We began with a 70-residue minibinder that laid two helices against its target, the regulatory protein GemA. Every structure and binding effect here was predicted by computation, and none is an experimental finding.

The target's sequence: MTNPALTKLIHVGARELGLDADTRHDLQLQATGKASLSDMTEAEQHKVLEVLRGLGFVPRPGKAARPMAPRSDLRLVHVLWSKLSRAGKTRVKGRKGLNAFIRARFEDAWGSVPLDVDALRDAQKINAVIRALKDWCAREGIVLDGEARPR

The starting design's sequence: SRAMRRVNAAIQFARRAKRELRRRGEGDSPRMAEAMRLLLELLKLRARGAGAEEIERGVSEVRRAFPEFL

A model of the two together, with the target as the first chain:
């Protein structure tokens, strides 16, 4: 039986690797004997993903269907916000202020922003928040862990 | 970087070679298999950040294999 989630992941991998449709079909045929994803079993879909991984595809952990687990990237967001808040640089402290900042900064670029930061699952979006907060800390002279101190 | 521009151009050239072979009715030919092999090797070189010398060898190989599409 074809797994729709694996079909989606194969398309994501092909796009990230820069494969056109013809090259993706040829790759699929070489890996499984089948050119069309709709004809593949789940096991055959996994073979295609192994080939894509060998070409450098790294699946992003962007969507979790399970209960909220601690994410190191989201923890870093909260740490950076706390540093800015403790330095008196944020107008509104805490989670409420952080959610407002993310919405104000990213709503136009993303088209939609979750009501709560801990609902973010897209690693690229979370990294964009981290970069924005690190840039803000740098502008305010706040030293981050692992950085050399200014002279 | 220069090496990254070179490998990206070679990837596009290999894709063009595949399209031209298919247009000529050679989609199942040994030449098509060679174009696919070279394309995949270039993709691997790019993915692992291969050095400039290795990239230039890959670029030269695909250009030598399909001089008719230069």
């Amino acid at each position: 039986m074809t797994n729709p989630a694996l079909t989606k992941l194969i398309h994501v991998g092909a796009r990230e690797l820069g494969l056109d449709a013809d090259t993706r079909h040829d790759l699929q045929l070489q890996a499984t004997g089948k050119a069309s994803l709709s004809d593949m079993t789940e096991a055959e879909q996994h073979k295609v993903l192994e080939v894509l991984r060998g070409l450098g595809f790294v699946p992003r952990p962007g969507k979790a269907a399970r209960p909220m687990a601690p994410r190191s990237d989201l923890r870093l967001v909260h740490v950076l916000w706390s540093k800015l808040s403790r330095a008196g640089k944020t107008r509104v402290k805490g989670r409420k202020g952080l959610n407002a900042f993310i919405r104000a900064r990213f709503e136009d670029a993303w088209g939609s922003v979750p009501l709560d930061v801990d609902a973010l699952r897209d690693a690229q979006k979370i990294n964009a928040v981290i970069r924005a907060l690190k840039d803000w800390c740098a502008r305010e002279g706040i030293v981050l862990d692992g950085e050399a101190r200014p002279r | 970087s220069r090496a990254m521009r070179r490998v990206n151009a070679a990837i596009q050239f290999a894709r063009r070679a595949k399209r031209e072979l298919r247009r000529r009715g050679e989609g199942d030919s040994p030449r098509m298999a060679e174009a696919m092999r070279l394309l995949l090797e270039l993709l691997k070189l790019r993915a692992r950040g291969a050095g400039a010398e290795e990239i230039e060898r890959g670029v030269s190989e695909v250009r030598r294999a399909f001089p008719e599409f230069l």

The binder's first helix was the charged side of the interface, where Arg15, Lys18 and Arg22 formed salt bridges with GemA's Asp20, Asp22 and Asp26. Its second helix brought Met36, Leu39 and Leu40 against a greasier surface that included GemA's Thr23, Leu27 and Leu55. Each variant was built on the best design so far, which I'll call the baseline, and compared with it.

The first change, L39S, replaced a second-helix leucine that rested on GemA's Thr23. The variant's predicted binding fell short of the baseline's. It had no reliable pose, and the likely reason was that serine is too small and polar to cover the threonine's methyl group.

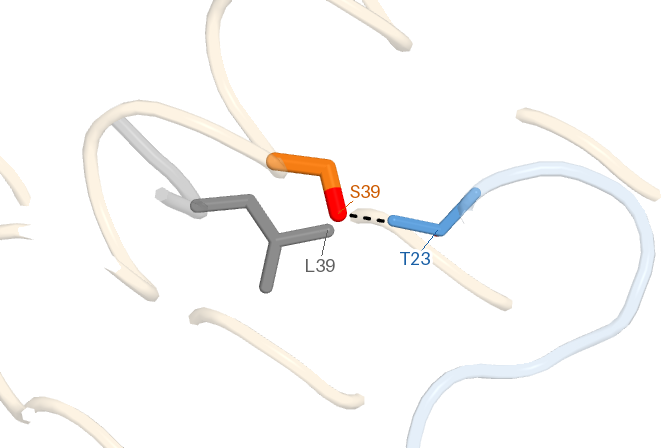
L39S beside GemA's Thr23, with the old side chain gray, the new one orange and the target residue blue. Each close-up shows one of several predicted models, with close polar atoms joined by dashes; the discussion ignores those that don't recur across predictions.

On the first helix, R15K replaced an arginine that lay against GemA's Asp20 and formed a salt bridge with it. The modelled hold on the target stayed about the same. Lysine still touched Asp20, and its hydrogen bond to the target's Gly18 backbone may have offset the missing salt bridge. The baseline kept its arginine.

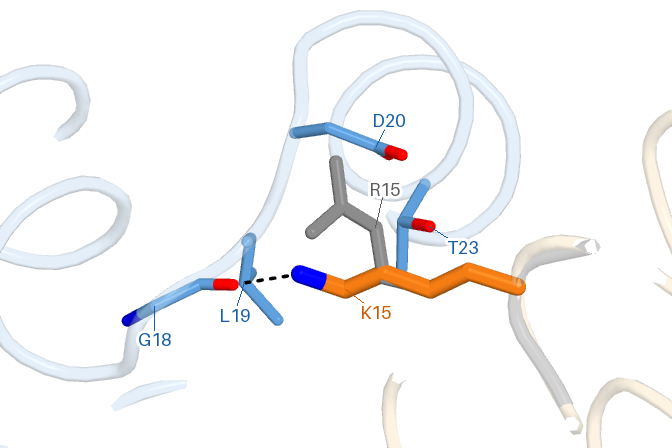
R15K near GemA's Gly18, Leu19, Asp20 and Thr23.

R46P put proline into the second helix, where arginine had hydrogen-bonded to the backbone of GemA's Leu17. Predicted affinity fell, and the binder's placement became uncertain. Proline cannot donate that bond and tends to distort helices, so either effect could have contributed.

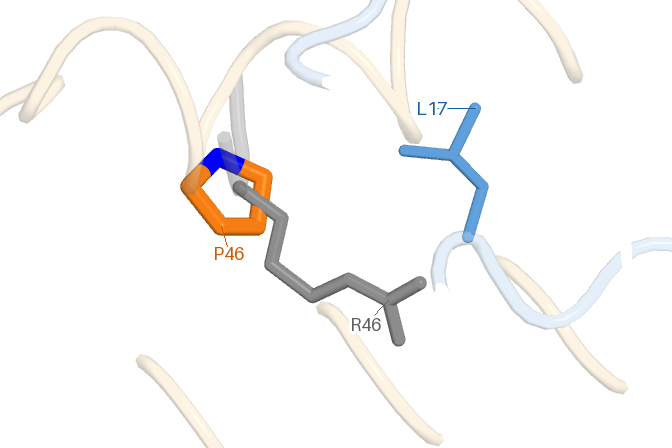
R46P overlaid on the baseline pose, beside GemA's Leu17.

L40D exchanged a second-helix leucine, packed against GemA's Leu55, for aspartate. In this variant, computed recognition of the target was far poorer. No dependable pose emerged, but the chemistry suggested a cause: a charge pressed against leucine gives up water and gains no partner.

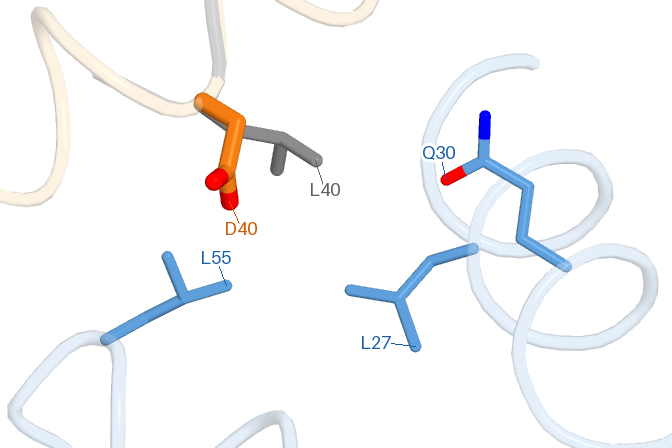
L40D overlaid on the baseline pose, near GemA's Leu27, Gln30 and Leu55.

One turn away, M36A trimmed a methionine that spanned GemA's Thr23, Asp26, Leu27 and Gln30. Predicted binding came out weaker than the baseline's. The complex could not be modelled with confidence, though alanine presumably left bare a surface that the long, flexible methionine had covered.

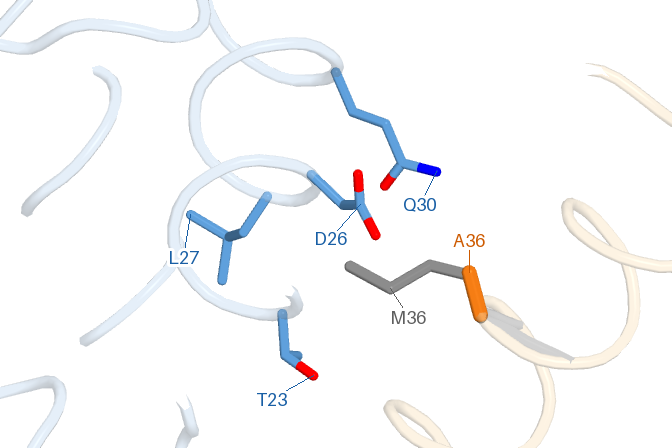
M36A overlaid on the baseline pose, with GemA's Thr23, Asp26, Leu27 and Gln30.

Near the end of that helix, A47E replaced an alanine that only grazed GemA's Leu55 and Gly56. This binder was predicted to underperform the baseline. With no trustworthy pose, I could only infer that glutamate was too bulky or too polar for the spot.

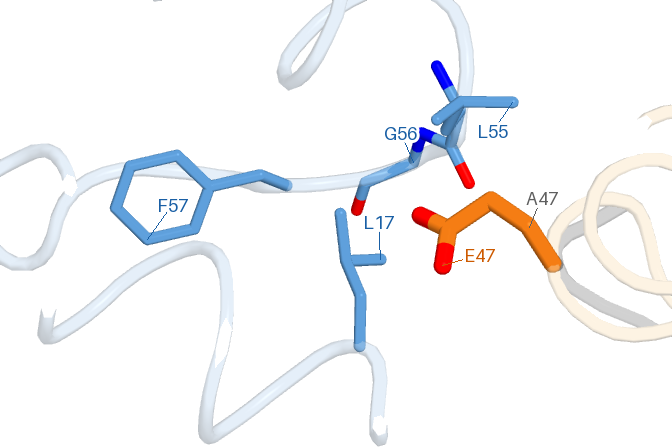
A47E overlaid on the baseline pose, near GemA's Leu17, Leu55, Gly56 and Phe57.

G51P changed a binder loop glycine that had no lasting contact with GemA. The variant's modelled binding surpassed the baseline's, and the change was carried forward. Proline made no lasting contact either, but the binder's Leu43 now packed against GemA's Leu19 and Leu55, and its Ala47 against Leu55, while its Lys18 lost a hydrogen bond to the target's Thr23. A stiffer loop may have helped seat the neighbouring helix.

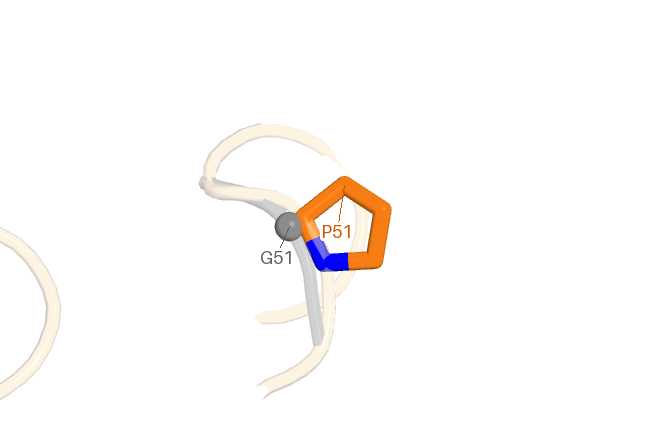
G51P, with no target residue close enough to be drawn.

L43Y then put tyrosine in place of that second-helix leucine touching GemA's Leu19 and Leu55. The predicted hold tightened, and this variant became the baseline. Tyrosine lay against the target's Gly18 and Leu19 and hydrogen-bonded to the Gly18 backbone, so a ring with a polar tip seemed to suit this loop. Elsewhere, the binder's Lys18 regained its bond to Thr23, its Ala47 shifted from GemA's Leu55 to Leu115, and its Arg22 let go of Asp22.

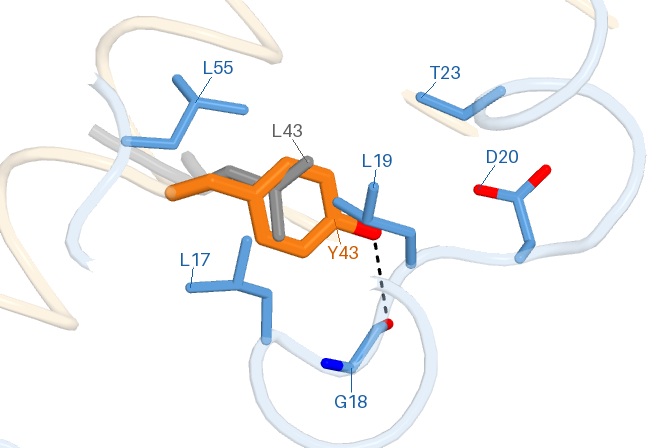
L43Y among GemA's Leu17, Gly18, Leu19 and Leu55.

A47R replaced the alanine that now nestled against GemA's Leu115 and shared a backbone hydrogen bond with it. Computed affinity dropped. Arginine formed a salt bridge with the target's Glu16, touched Leu17 and Gly56, and bonded to the Gly56 backbone. Those gains apparently did not repay the loss of the Leu115 contacts and of packing between the binder's Ser1 and GemA's Glu107.

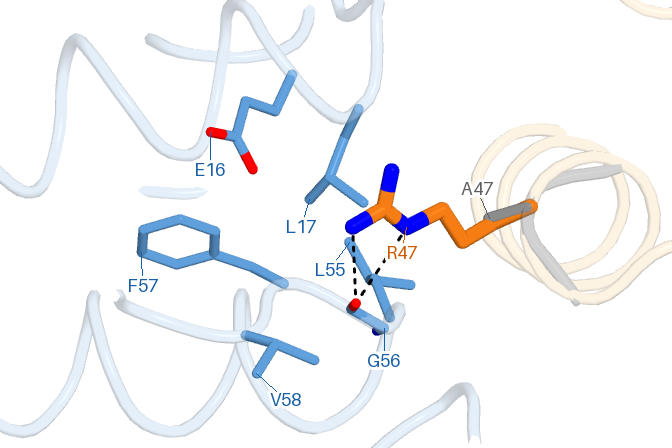
A47R near GemA's Glu16, Leu17, Leu55 and Gly56.

A47V made a smaller addition at the same alanine beside GemA's Leu115. Predicted recognition was poorer. Valine kept the backbone bond but leaned on the target's Leu17 and Gly56 instead of Leu115. Acidic, basic and hydrophobic replacements had all fared worse, which suggested that alanine's small size mattered.

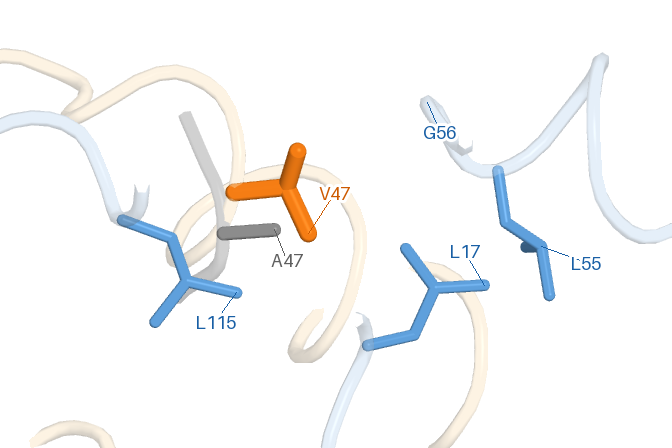
A47V with GemA's Leu17, Leu55, Gly56 and Leu115.

Next door, R48W replaced an arginine that just brushed GemA's Pro114. Modelled binding came out about equal to the baseline's, and the change was set aside. Tryptophan bonded to the target's Gly54 backbone and covered Gly56, Ala119 and Arg121, while the binder's Arg15 gained a bond to GemA's Gly18 backbone. The contacts did not explain why so much added touching brought no benefit.

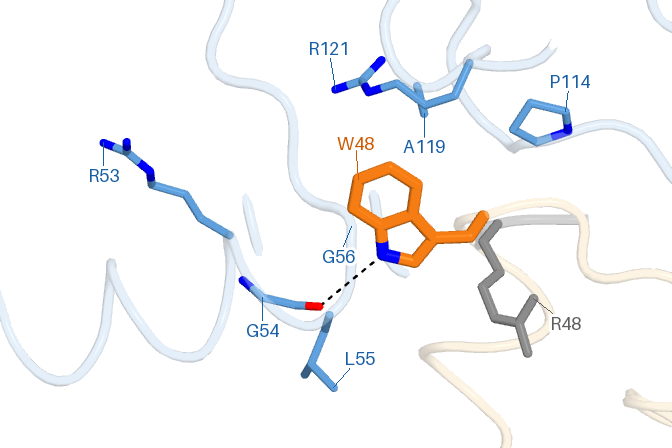
R48W near GemA's Gly54, Gly56, Pro114, Ala119 and Arg121.

L39S came up again on the updated baseline, where the leucine still sat on GemA's Thr23. This binder was predicted to trail the baseline by a wide margin. Once more it had no convincing pose, so the intervening changes had evidently not made this packing dispensable.

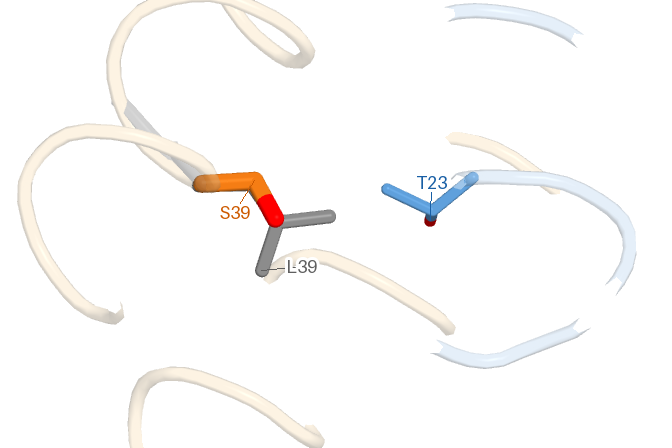
L39S overlaid on the baseline pose, beside GemA's Thr23.

Back on the first helix, R15Q put neutral glutamine where arginine paired with GemA's Asp20. The variant's predicted binding outperformed the baseline's, and the change was kept. Glutamine hydrogen-bonded to the target's Thr23 and to the backbone of Gly18 and Asp20, and it packed against Leu19 and Asp20. The binder's Arg19 took over the Asp20 salt bridge and touched Asp22, and its Lys18 gained a bridge to Asp22, although its Ala47 stopped packing against Leu115. The shorter amide probably fitted this loop better than arginine or lysine had, while its neighbours supplied the charge.

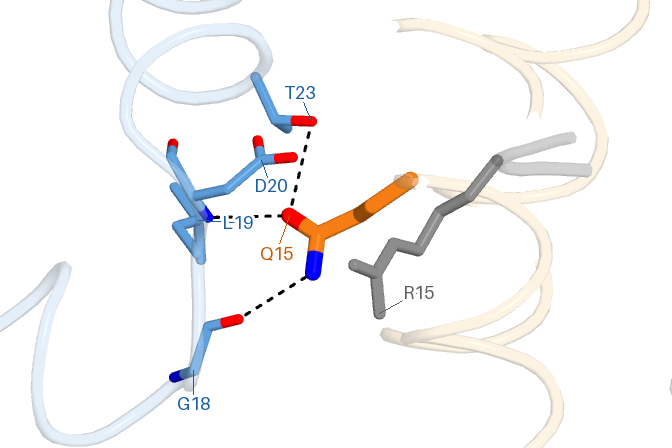
R15Q with GemA's Gly18, Leu19, Asp20 and Thr23.

K18H replaced the first-helix lysine that bridged GemA's Asp22 and Asp26 and hydrogen-bonded to Thr23. The computed hold loosened. Histidine touched Asp22 and Thr23 and hydrogen-bonded to Thr23 and Asp26, but made neither salt bridge, and the binder's Gln15, Arg19 and Arg22 also lost contacts. A mostly neutral ring was probably a poor substitute for a positive charge between these aspartates.

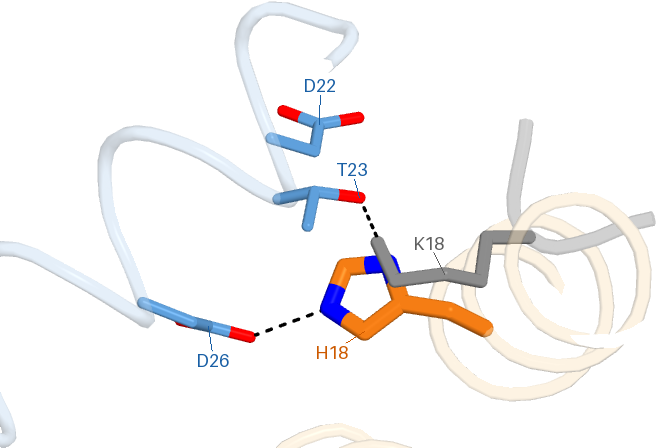
K18H facing GemA's Asp22, Thr23 and Asp26.

A33P changed a second-helix alanine that made no consistent contact with GemA. Predicted affinity stayed about where it was, and the baseline kept alanine. Proline also stayed clear of the target, and was perhaps tolerated because it sat early in the helix, where it disrupts less.

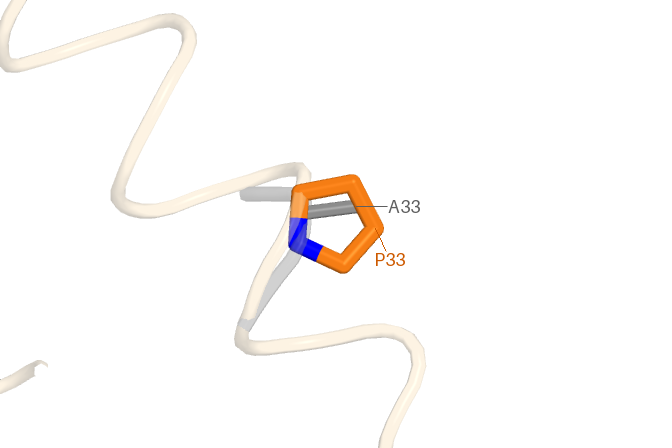
A33P, with no target residue near enough to be shown.

R46F put phenylalanine where the binder's arginine bonded to the backbone of GemA's Leu17. Modelled recognition was poorer. The ring found no steady partner, and the binder's Ser1, Met4 and Arg19 lost contacts, though its Lys18 gained packing against the target's Thr23. Like proline, phenylalanine has no side-chain donor, which pointed to the lost hydrogen bond as a shared cause.

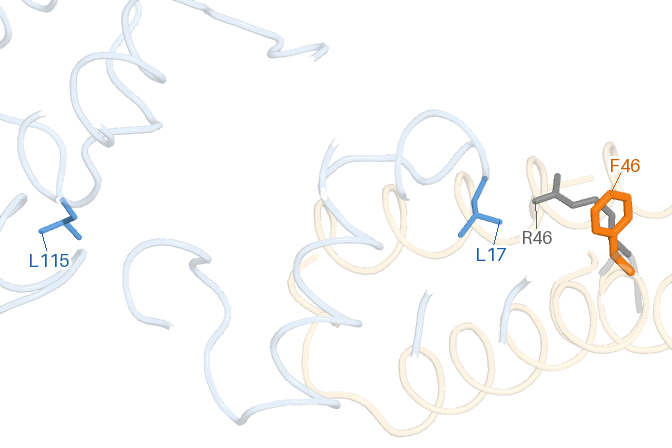
R46F near GemA's Leu17 and Leu115.

The best design overall therefore carried G51P, L43Y and R15Q. It was predicted to bind far better than the start, and its interface was modelled with confidence.

Its sequence: SRAMRRVNAAIQFAQRAKRELRRRGEGDSPRMAEAMRLLLELYKLRARGAPAEEIERGVSEVRRAFPEFL

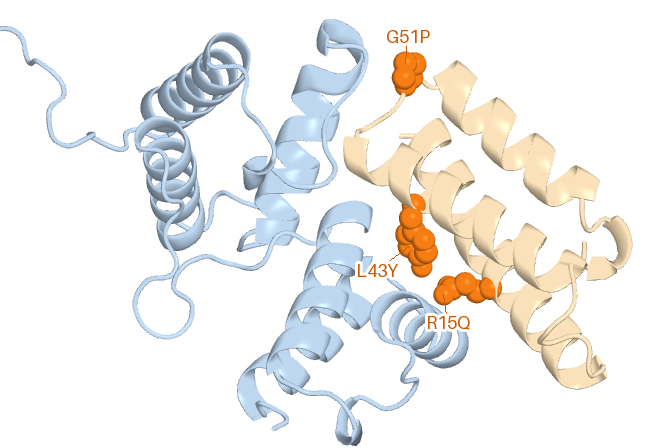
The final complex, with GemA pale blue, the binder pale orange and the side chains that differ from the start as orange spheres.

So what did GemA want from a binder? On the first helix, the predictions favored glutamine at position 15 to bond with the target's exposed loop backbone, and lysine at 18 to meet its aspartates, alongside arginines at 19 and 22. On the second, they favored substantial hydrophobic side chains at 36, 39 and 40, tyrosine at 43 against the target's leucines, a hydrogen-bonding arginine at 46 and a small alanine at 47, followed by proline in the loop at 51. They argued against small or polar residues in the hydrophobic patch, especially aspartate at 40 or serine at 39, and against giving up the charge at 18, removing the donor at 46 or adding bulk at 47.